# An antibody Fv against an ascorbate-specific EIIA component

The target is the ascorbate-specific PTS system EIIA component from Fusobacterium.

Target sequence: MLEKDIRSKVNIIDSIENWEKAIKLAAKPLLLDNSVTENYVRAMVNNVRKFGAYIVINDTIALAHSRPEDGVMRNCLSLLKINEGVVFDENLGDKVYLIFVLGAVSNRSHIDILLKLMEIIDNHDMVQRLIDATSIATLIEILQEVI

Starting Fv, numbered sequentially along each chain: VH: QVQLQQSDAELVKPGASVKISCKASGYNFTYSSMHWAKQKPEQGLEWIGYISPRNGNSKYNEKFKGKATLTADKSSSTAYMQLNSLTSEDSAVYFCKRYNFGHWGQGTTLTVSS VL: DIQMTQSPASLSVSVGETVTITCRASENIGDALAWYQQKQGKSPQLLVYAAYILKDGVPSRFSGSGSGTQYSLKINSLQSEDFGSYYCQHYLSAVWTFGGGTRLEIK

Predicted complex (target, then binder):
Amino acid sequence: MLEKDIRSKVNIIDSIENWEKAIKLAAKPLLLDNSVTENYVRAMVNNVRKFGAYIVINDTIALAHSRPEDGVMRNCLSLLKINEGVVFDENLGDKVYLIFVLGAVSNRSHIDILLKLMEIIDNHDMVQRLIDATSIATLIEILQEVI
Amino acid sequence: QVQLQQSDAELVKPGASVKISCKASGYNFTYSSMHWAKQKPEQGLEWIGYISPRNGNSKYNEKFKGKATLTADKSSSTAYMQLNSLTSEDSAVYFCKRYNFGHWGQGTTLTVSS
Amino acid sequence: DIQMTQSPASLSVSVGETVTITCRASENIGDALAWYQQKQGKSPQLLVYAAYILKDGVPSRFSGSGSGTQYSLKINSLQSEDFGSYYCQHYLSAVWTFGGGTRLEIK
């Protein structure tokens, strides 16, 4: 079950240098509350290095995750909004504005959390509301409509 | 390189209006909200409000409703703050600022003098 | 609106000392807290965002900490260029609030 108080799990920044720093920043709240380990963050970054930008969904959203055994301590989720976006694949050039970090302790938990996230990701109006948000409190309100 | 260039200092009489500009460069102007703050001499920073150039949405500190009006011109990448019915209490330095990452304008000094 | 209470209002210290400035929010702001340094006659400059992340180029003698409603900025081994005013600011909601400021003066 995901934590109900997500005030420290949602952040907005204007810009960031590259996708690796973006994933690390998005994961930072989950490191600080011990939901994931340092190894989990390294694994997520290494997965993108090895397999490319496979985590990018609908051009504007990335769903960063790895296997539970890479270091998930509890089911968790964070969101980083990057106002100027960040590029994950220089060849495609599309900018990602929303980075979710997902930690699931089991395959069952992974599927359950992903299904909730897909209610947001497949909803064009909700995605646009997230992109248009000007405060962390607004992002939290939108997320809480679903999760 | 991000830069926020504000208009020059103003000396105005009580009761007048002034419009302070903040020209943005080095990023896409529509992607970040633009915030404004007031600072009187030897005093702290006071948030005035923001405008989102993307959709025109704005929000104001209650203290500044009716005093300040925030607008944005996408074609010139410039944000504006108009201050009305000026009094000596409006004498201050006014800053524009992006949402975060420490991008501030250089400040515009407003002096309201009889 | 979320209130930010900053202390102390002023502090007189010598070069080489360690300084801690605190900021208390009237409600939980998560980690949505920034610290700024302002020199006389200049714009504020960002030191720390997200409560604990140092802006690139800021010396490592600066550090931010805290969570929930209580936050601190620490300056180890104060240097002469560190004198000036310091402000905290929350950005959790659309309405922003600055702390009242801390004037750091040379003893």

None of these antibodies has been made or assayed, so all structures and effects on binding are predictions.

## CDR-H3 and the target's I12 to S15 segment

The first variant is heavy Y99→G. In the starting design, this CDR-H3 tyrosine rests against target I12, a strand residue, and its backbone forms a hydrogen bond with target D14. The substitution is expected to reduce affinity sharply, so the starting design remains the parent sequence. No reliable binding arrangement emerges. Glycine removes the ring and loosens the backbone, either of which could unsettle the loop.

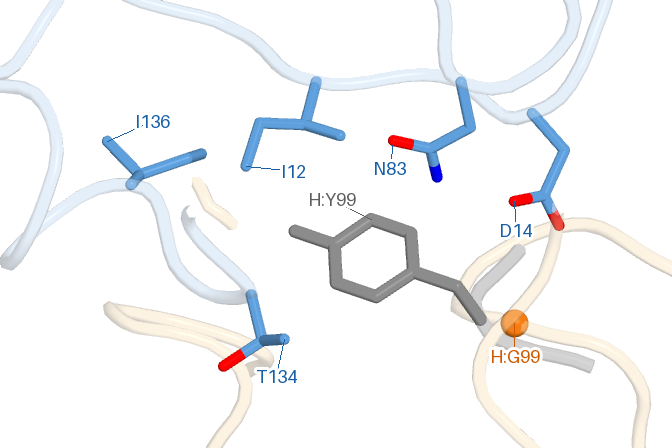
Heavy Y99→G overlaid on the parent's pose near target I12 and D14, with the old side chain gray, the new one orange and target residues blue. Dashes in these pictures mark polar contacts in a single prediction; only those that persist from model to model count as bonds in the text.

The next variant combines heavy N100→K/F101→L with light D31→N. Heavy N100 hydrogen-bonds to the backbone of target I12 and D14, heavy F101 lies against target I13 and S15, and light D31 contacts target S8. Together the substitutions are expected to hurt badly, and they are dropped. The complex cannot be modelled with confidence. A long lysine may be unable to replace asparagine's short-range hydrogen bonds, although any of the changes could contribute.

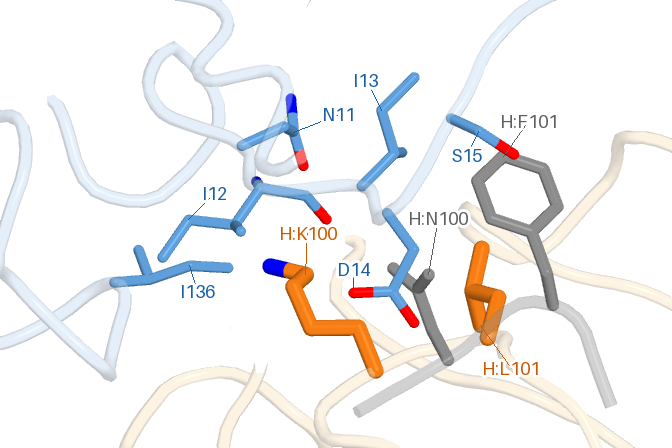
Heavy N100→K/F101→L overlaid on the parent's pose beside target I12 through S15.

Heavy Y99→L/F101→L with light Y91→F alters the aromatic residues that meet target I12, target I13 and S15, and target I136, respectively. A large loss of affinity is expected, and the parent sequence stays. With no dependable pose, the cause is uncertain. The new residues are all hydrophobic, which suggests that hydrophobicity alone does not replace the original shapes and hydroxyl groups.

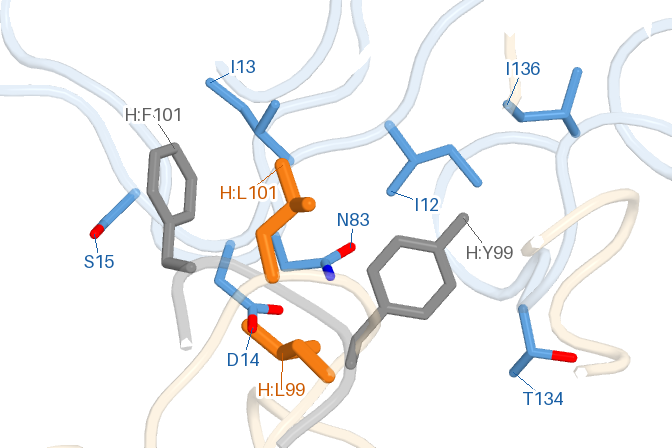
Heavy Y99→L/F101→L overlaid on the parent's pose near target I12, I13, S15 and I136.

## Light-chain margins and the CDR-H3 core

Light S93→G removes a CDR-L3 side chain that only grazes target S135 and A137. This is expected to hurt severely and is not kept. The variant has no trustworthy placement, which such faint contacts do not explain. One possibility is that glycine loosens neighboring light L92, whose backbone hydrogen-bonds to that of target I136 and A137.

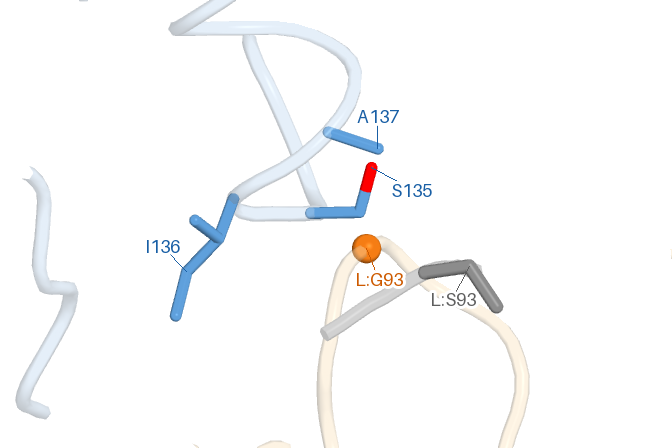
Light S93→G overlaid on the parent's pose next to target S135, I136 and A137.

In CDR-L1, light G30→L adds a branched side chain where glycine just reaches the helical target residues R7 and S8. Affinity is expected to fall steeply, leaving the parent sequence in place. The prediction settles on no convincing complex. Leucine may crowd the helix, or the loop may need a backbone conformation that glycine adopts more easily.

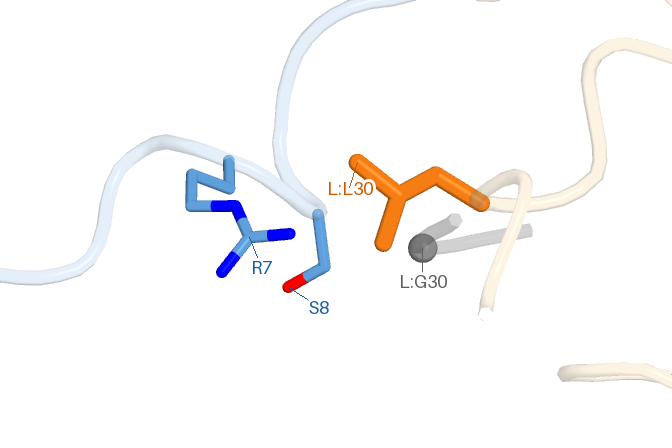
Light G30→L beside target R7 and S8.

Heavy R98→H/Y99→M is then paired with light A32→V. Heavy R98 forms salt bridges with target D14 and E84, heavy Y99 covers target I12, and light A32 brushes target I136. The combination is expected to hurt greatly and is set aside. Its binding geometry is unresolved. Histidine, shorter and mostly neutral, is a plausible liability between two acidic residues, but this variant cannot separate its effect from the others.

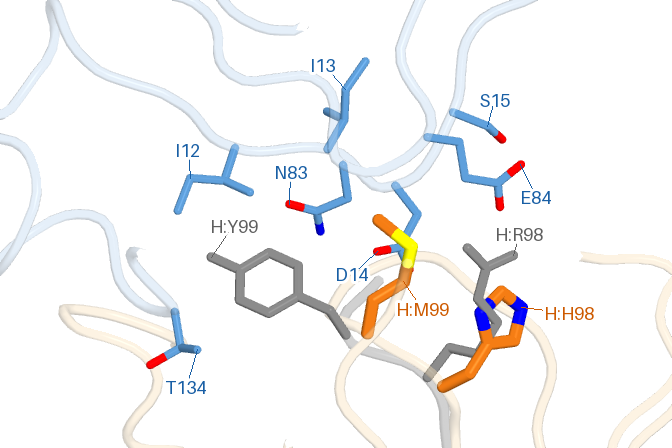
Heavy R98→H/Y99→M overlaid on the parent's pose near target I12, D14 and E84.

Light A94→S adds a hydroxyl to a CDR-L3 residue in marginal contact with target S135. The substitution is expected to reduce affinity drastically, and alanine is retained. No credible pose results, and the original contact offers little explanation for so large an effect.

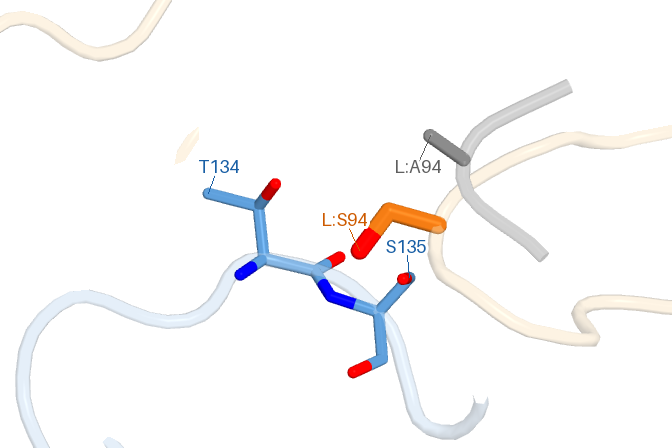
Light A94→S overlaid on the parent's pose beside target T134 and S135.

Heavy Y99→W places a larger aromatic ring at the position that meets target I12. It is expected to hurt heavily, so the parent sequence is unchanged. The Fv no longer docks with any certainty. Aromatic character is evidently not enough, perhaps because the indole is too broad for the space tyrosine occupies.

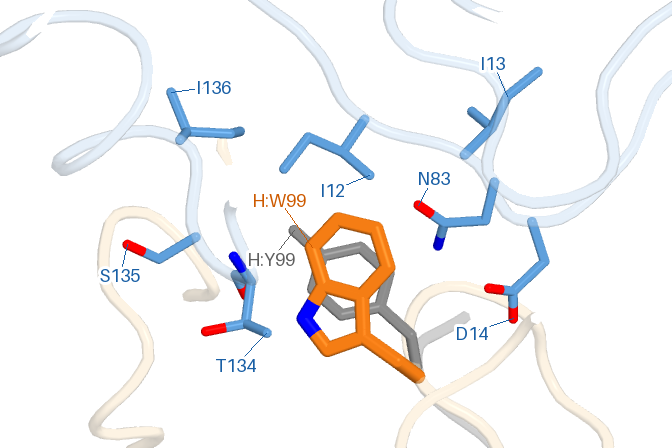
Heavy Y99→W overlaid on the parent's pose among target I12, D14, N83 and T134.

Heavy Y99→S exchanges the same tyrosine, with its contact to target I12, for a small residue that also bears a hydroxyl. A large reduction in affinity is expected, and this variant too is discarded without a reliable pose. Since glycine, serine and tryptophan each fail alone, the position probably depends on tyrosine's particular size and shape.

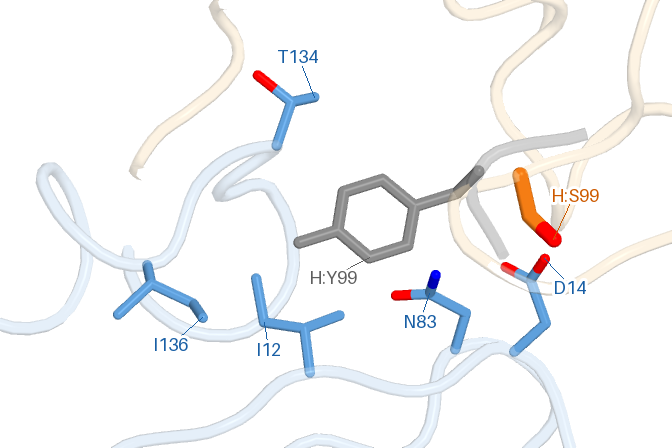
Heavy Y99→S overlaid on the parent's pose near target I12, D14 and N83.

Heavy R98→Y replaces the arginine that bridges target D14 and E84. This is expected to hurt a great deal, and arginine stays. The modelled complex is too uncertain to show new contacts. Tyrosine has length and can donate a hydrogen bond, but it carries no positive charge. As with the histidine variant, the likely problem is that these acidic loop residues lose their countercharge.

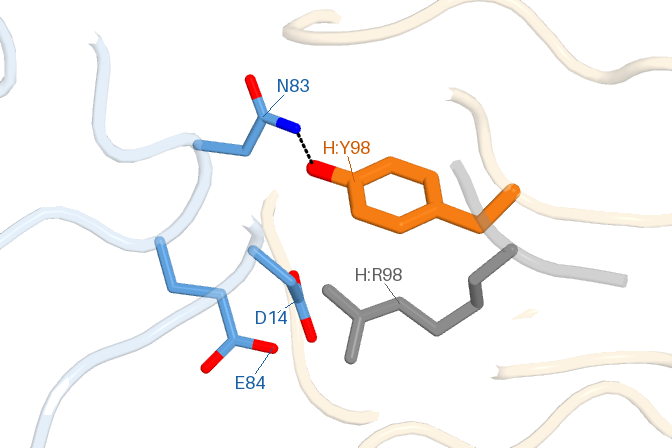
Heavy R98→Y facing target D14, N83 and E84.

## CDR-L2 and the acidic surface around target E17 and D14

Light D56→R reverses a negative charge that sits close to target E17, itself negative. The substitution is expected to reduce affinity and is not carried forward. The Fv adopts a different pose, in which light R56 lies against target D122 and makes a backbone hydrogen bond with it. Any relief of the local repulsion seems to be outweighed by the change in binding arrangement.

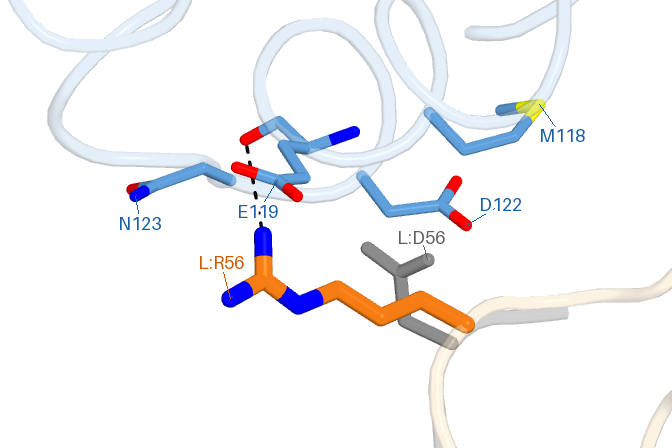
Light D56→R near target M118, E119, D122 and N123, with the earlier binder overlaid on the new pose.

Heavy N100→S shortens the CDR-H3 residue that hydrogen-bonds to the backbone of target I12 and D14. This change is expected to enhance affinity, and the variant becomes the parent sequence. Serine gives up the bond to target I12, keeps the backbone-mediated bonds with target D14 and adds a bond to that aspartate's side chain. A compact hydroxyl probably suits this spot because it can approach the carboxylate without crowding, which would also fit the result for the variant containing lysine.

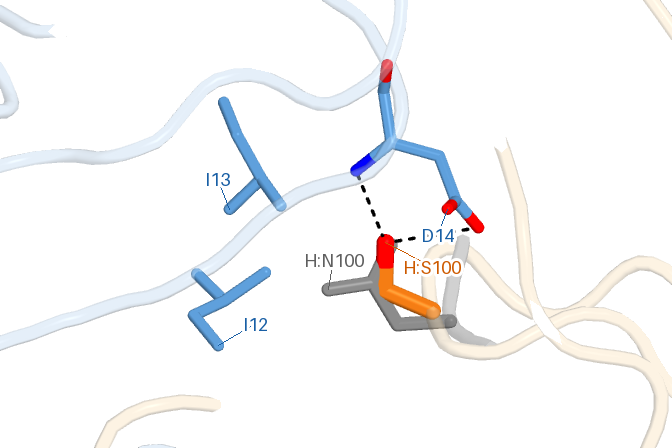
Heavy N100→S beside target I12, I13 and D14.

## CDR-H1, CDR-H2 and CDR-L3 around the target's loops and helices

On this serine-containing parent sequence, heavy Y31→M/S52→N is combined with light D31→N. Heavy Y31 leans on target E84, while heavy S52 and light D31 only skim target T134 and S8, respectively. The set is expected to help, and all three substitutions pass into the new parent sequence.

Heavy M31 spreads across target N83, E84 and Y97, and heavy N52 sits more closely against target T134. Light N31 remains at the fringe of target R7 and S8, while light Y52 gains contact with target K28. Flexible methionine may follow the loop surface better than a rigid ring, and asparagine may fill a gap, but the benefit cannot be assigned to one substitution. Light D31→N also appeared in an unfavorable combination earlier, so its own effect remains unknown.

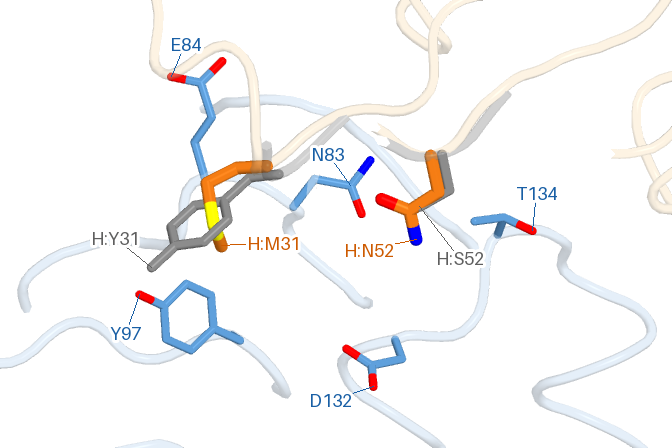
Heavy Y31→M/S52→N near target N83, E84, Y97 and T134.

Light L92→Y enlarges a CDR-L3 residue that lies against target R7 and I136 and forms backbone hydrogen bonds with target I136 and A137. The substitution is expected to enhance affinity and joins the parent sequence.

Tyrosine preserves those interactions, extends over target A137 and I140, and hydrogen-bonds to target R7. Elsewhere, light E27 gains a salt bridge with target R7, and heavy R54 gains a hydrogen bond to the backbone of target I131. The site pairs a nonpolar helical surface with a charged neighbor, so a ring with a polar tip is likely a fuller match than leucine.

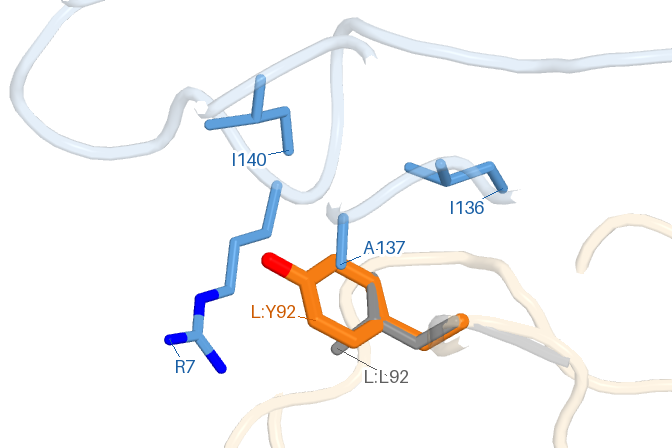
Light L92→Y among target R7, I136, A137 and I140.

## The heavy chain between target D14 and T134

The next variant is heavy Y50→F/Y99→W/S100→G. In the parent sequence, heavy Y50 contacts and hydrogen-bonds to target T134, heavy Y99 rests on target I12, and heavy S100 bonds to target D14. These changes are expected to reduce affinity greatly, and none is retained.

Heavy F50 and G100 lose their hydrogen bonds and keep only faint contact with their partners. Heavy W99 still meets target I12, reaches target N83 and bonds to the backbone of target T134, and light I53 picks up target L25. However, heavy M31, N52 and R54 lose interactions with target N83, T134 and I131, respectively. The missing hydroxyls may matter, but tryptophan is also unfavorable alone, so the cost cannot be apportioned.

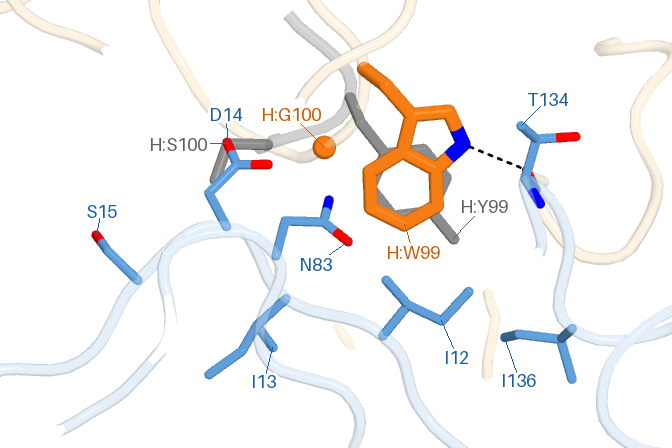
Heavy Y99→W/S100→G near target I12, D14, N83 and T134.

Heavy S32→H puts an imidazole in place of a CDR-H1 serine that hydrogen-bonds to target D14. It is expected to hurt substantially, and the parent sequence stands. Histidine presses against target D14, N83 and E84, and its hydrogen bond goes to E84 instead. Light I53 again gains target L25, while heavy M31, N52 and R54 lose the same interactions as in the preceding variant. The ring probably displaces the heavy chain, enlarging its own contact at its neighbors' expense.

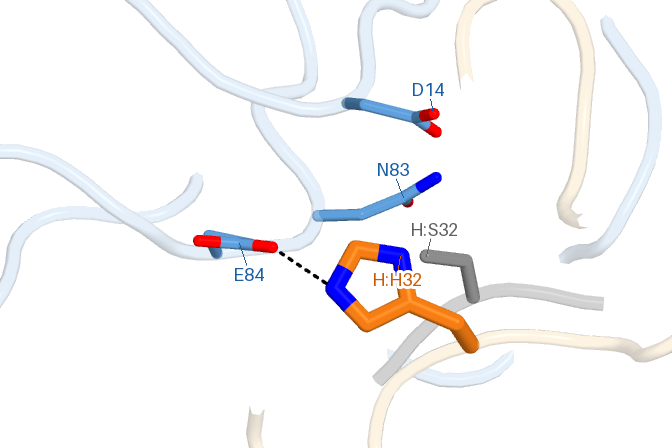
Heavy S32→H beside target D14, N83 and E84.

Heavy S100→T adds a methyl group to the serine that nestles against target D14 and hydrogen-bonds to it. A large drop in affinity is expected, so serine is kept. Threonine retains the bond from its backbone, but its side chain bonds to target N83 instead of D14. Heavy H35, N52 and Y99 gain interactions with target T134, D132 and N83, respectively. Meanwhile, heavy Y50 loses its bond to T134, heavy N52 leaves T134, and heavy M31 leaves N83. Since unbranched asparagine is tolerated here, branching close to the backbone may be what forces this rearrangement.

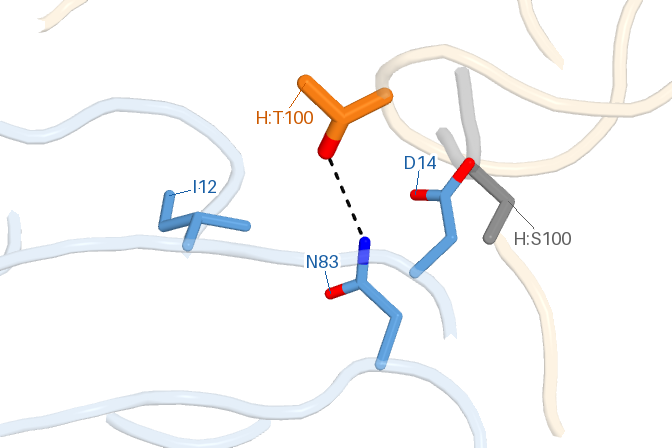
Heavy S100→T near target I12, D14 and N83, with the earlier binder overlaid on the new pose.

## What the target wants from a binder

The best design carries heavy Y31→M/S52→N/N100→S and light D31→N/L92→Y. Its interface is modelled with confidence, and it is expected to bind far better than the starting design.

Final sequence: VH: QVQLQQSDAELVKPGASVKISCKASGYNFTMSSMHWAKQKPEQGLEWIGYINPRNGNSKYNEKFKGKATLTADKSSSTAYMQLNSLTSEDSAVYFCKRYSFGHWGQGTTLTVSS VL: DIQMTQSPASLSVSVGETVTITCRASENIGNALAWYQQKQGKSPQLLVYAAYILKDGVPSRFSGSGSGTQYSLKINSLQSEDFGSYYCQHYYSAVWTFGGGTRLEIK

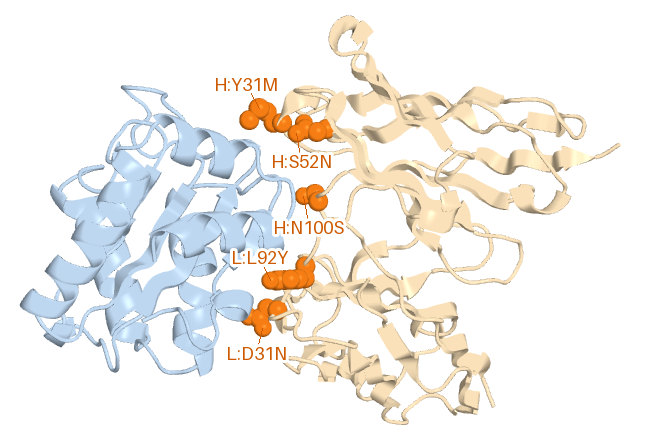
The whole final complex, with the target pale blue, the binder pale orange and side chains that differ from the start as orange spheres.

Around target D14 and E84, the predictions favor a long positive side chain at heavy 98, flanked by small hydrogen-bonding serines at heavy 32 and 100. Target I12 is best met by tyrosine at heavy 99, where no replacement tried is favorable.

At target I136, A137 and I140, they favor tyrosines at light 91 and 92, with the latter keeping its backbone hydrogen bonds and joining light E27 and N28 at target R7. Heavy Y50 supplies a hydroxyl to target T134, heavy R54 a countercharge to target D132, and light Y52 a ring against target L32. Heavy M31 and N52 add contact with the target's loops, although their support comes only from a combined variant.

The predictions argue against removing the charge at heavy 98, adding bulk at heavy 32 or light 30, branching at heavy 100, and reversing the charge at light 56. They also favor leaving light S93 and A94 intact, despite how little those residues touch the target.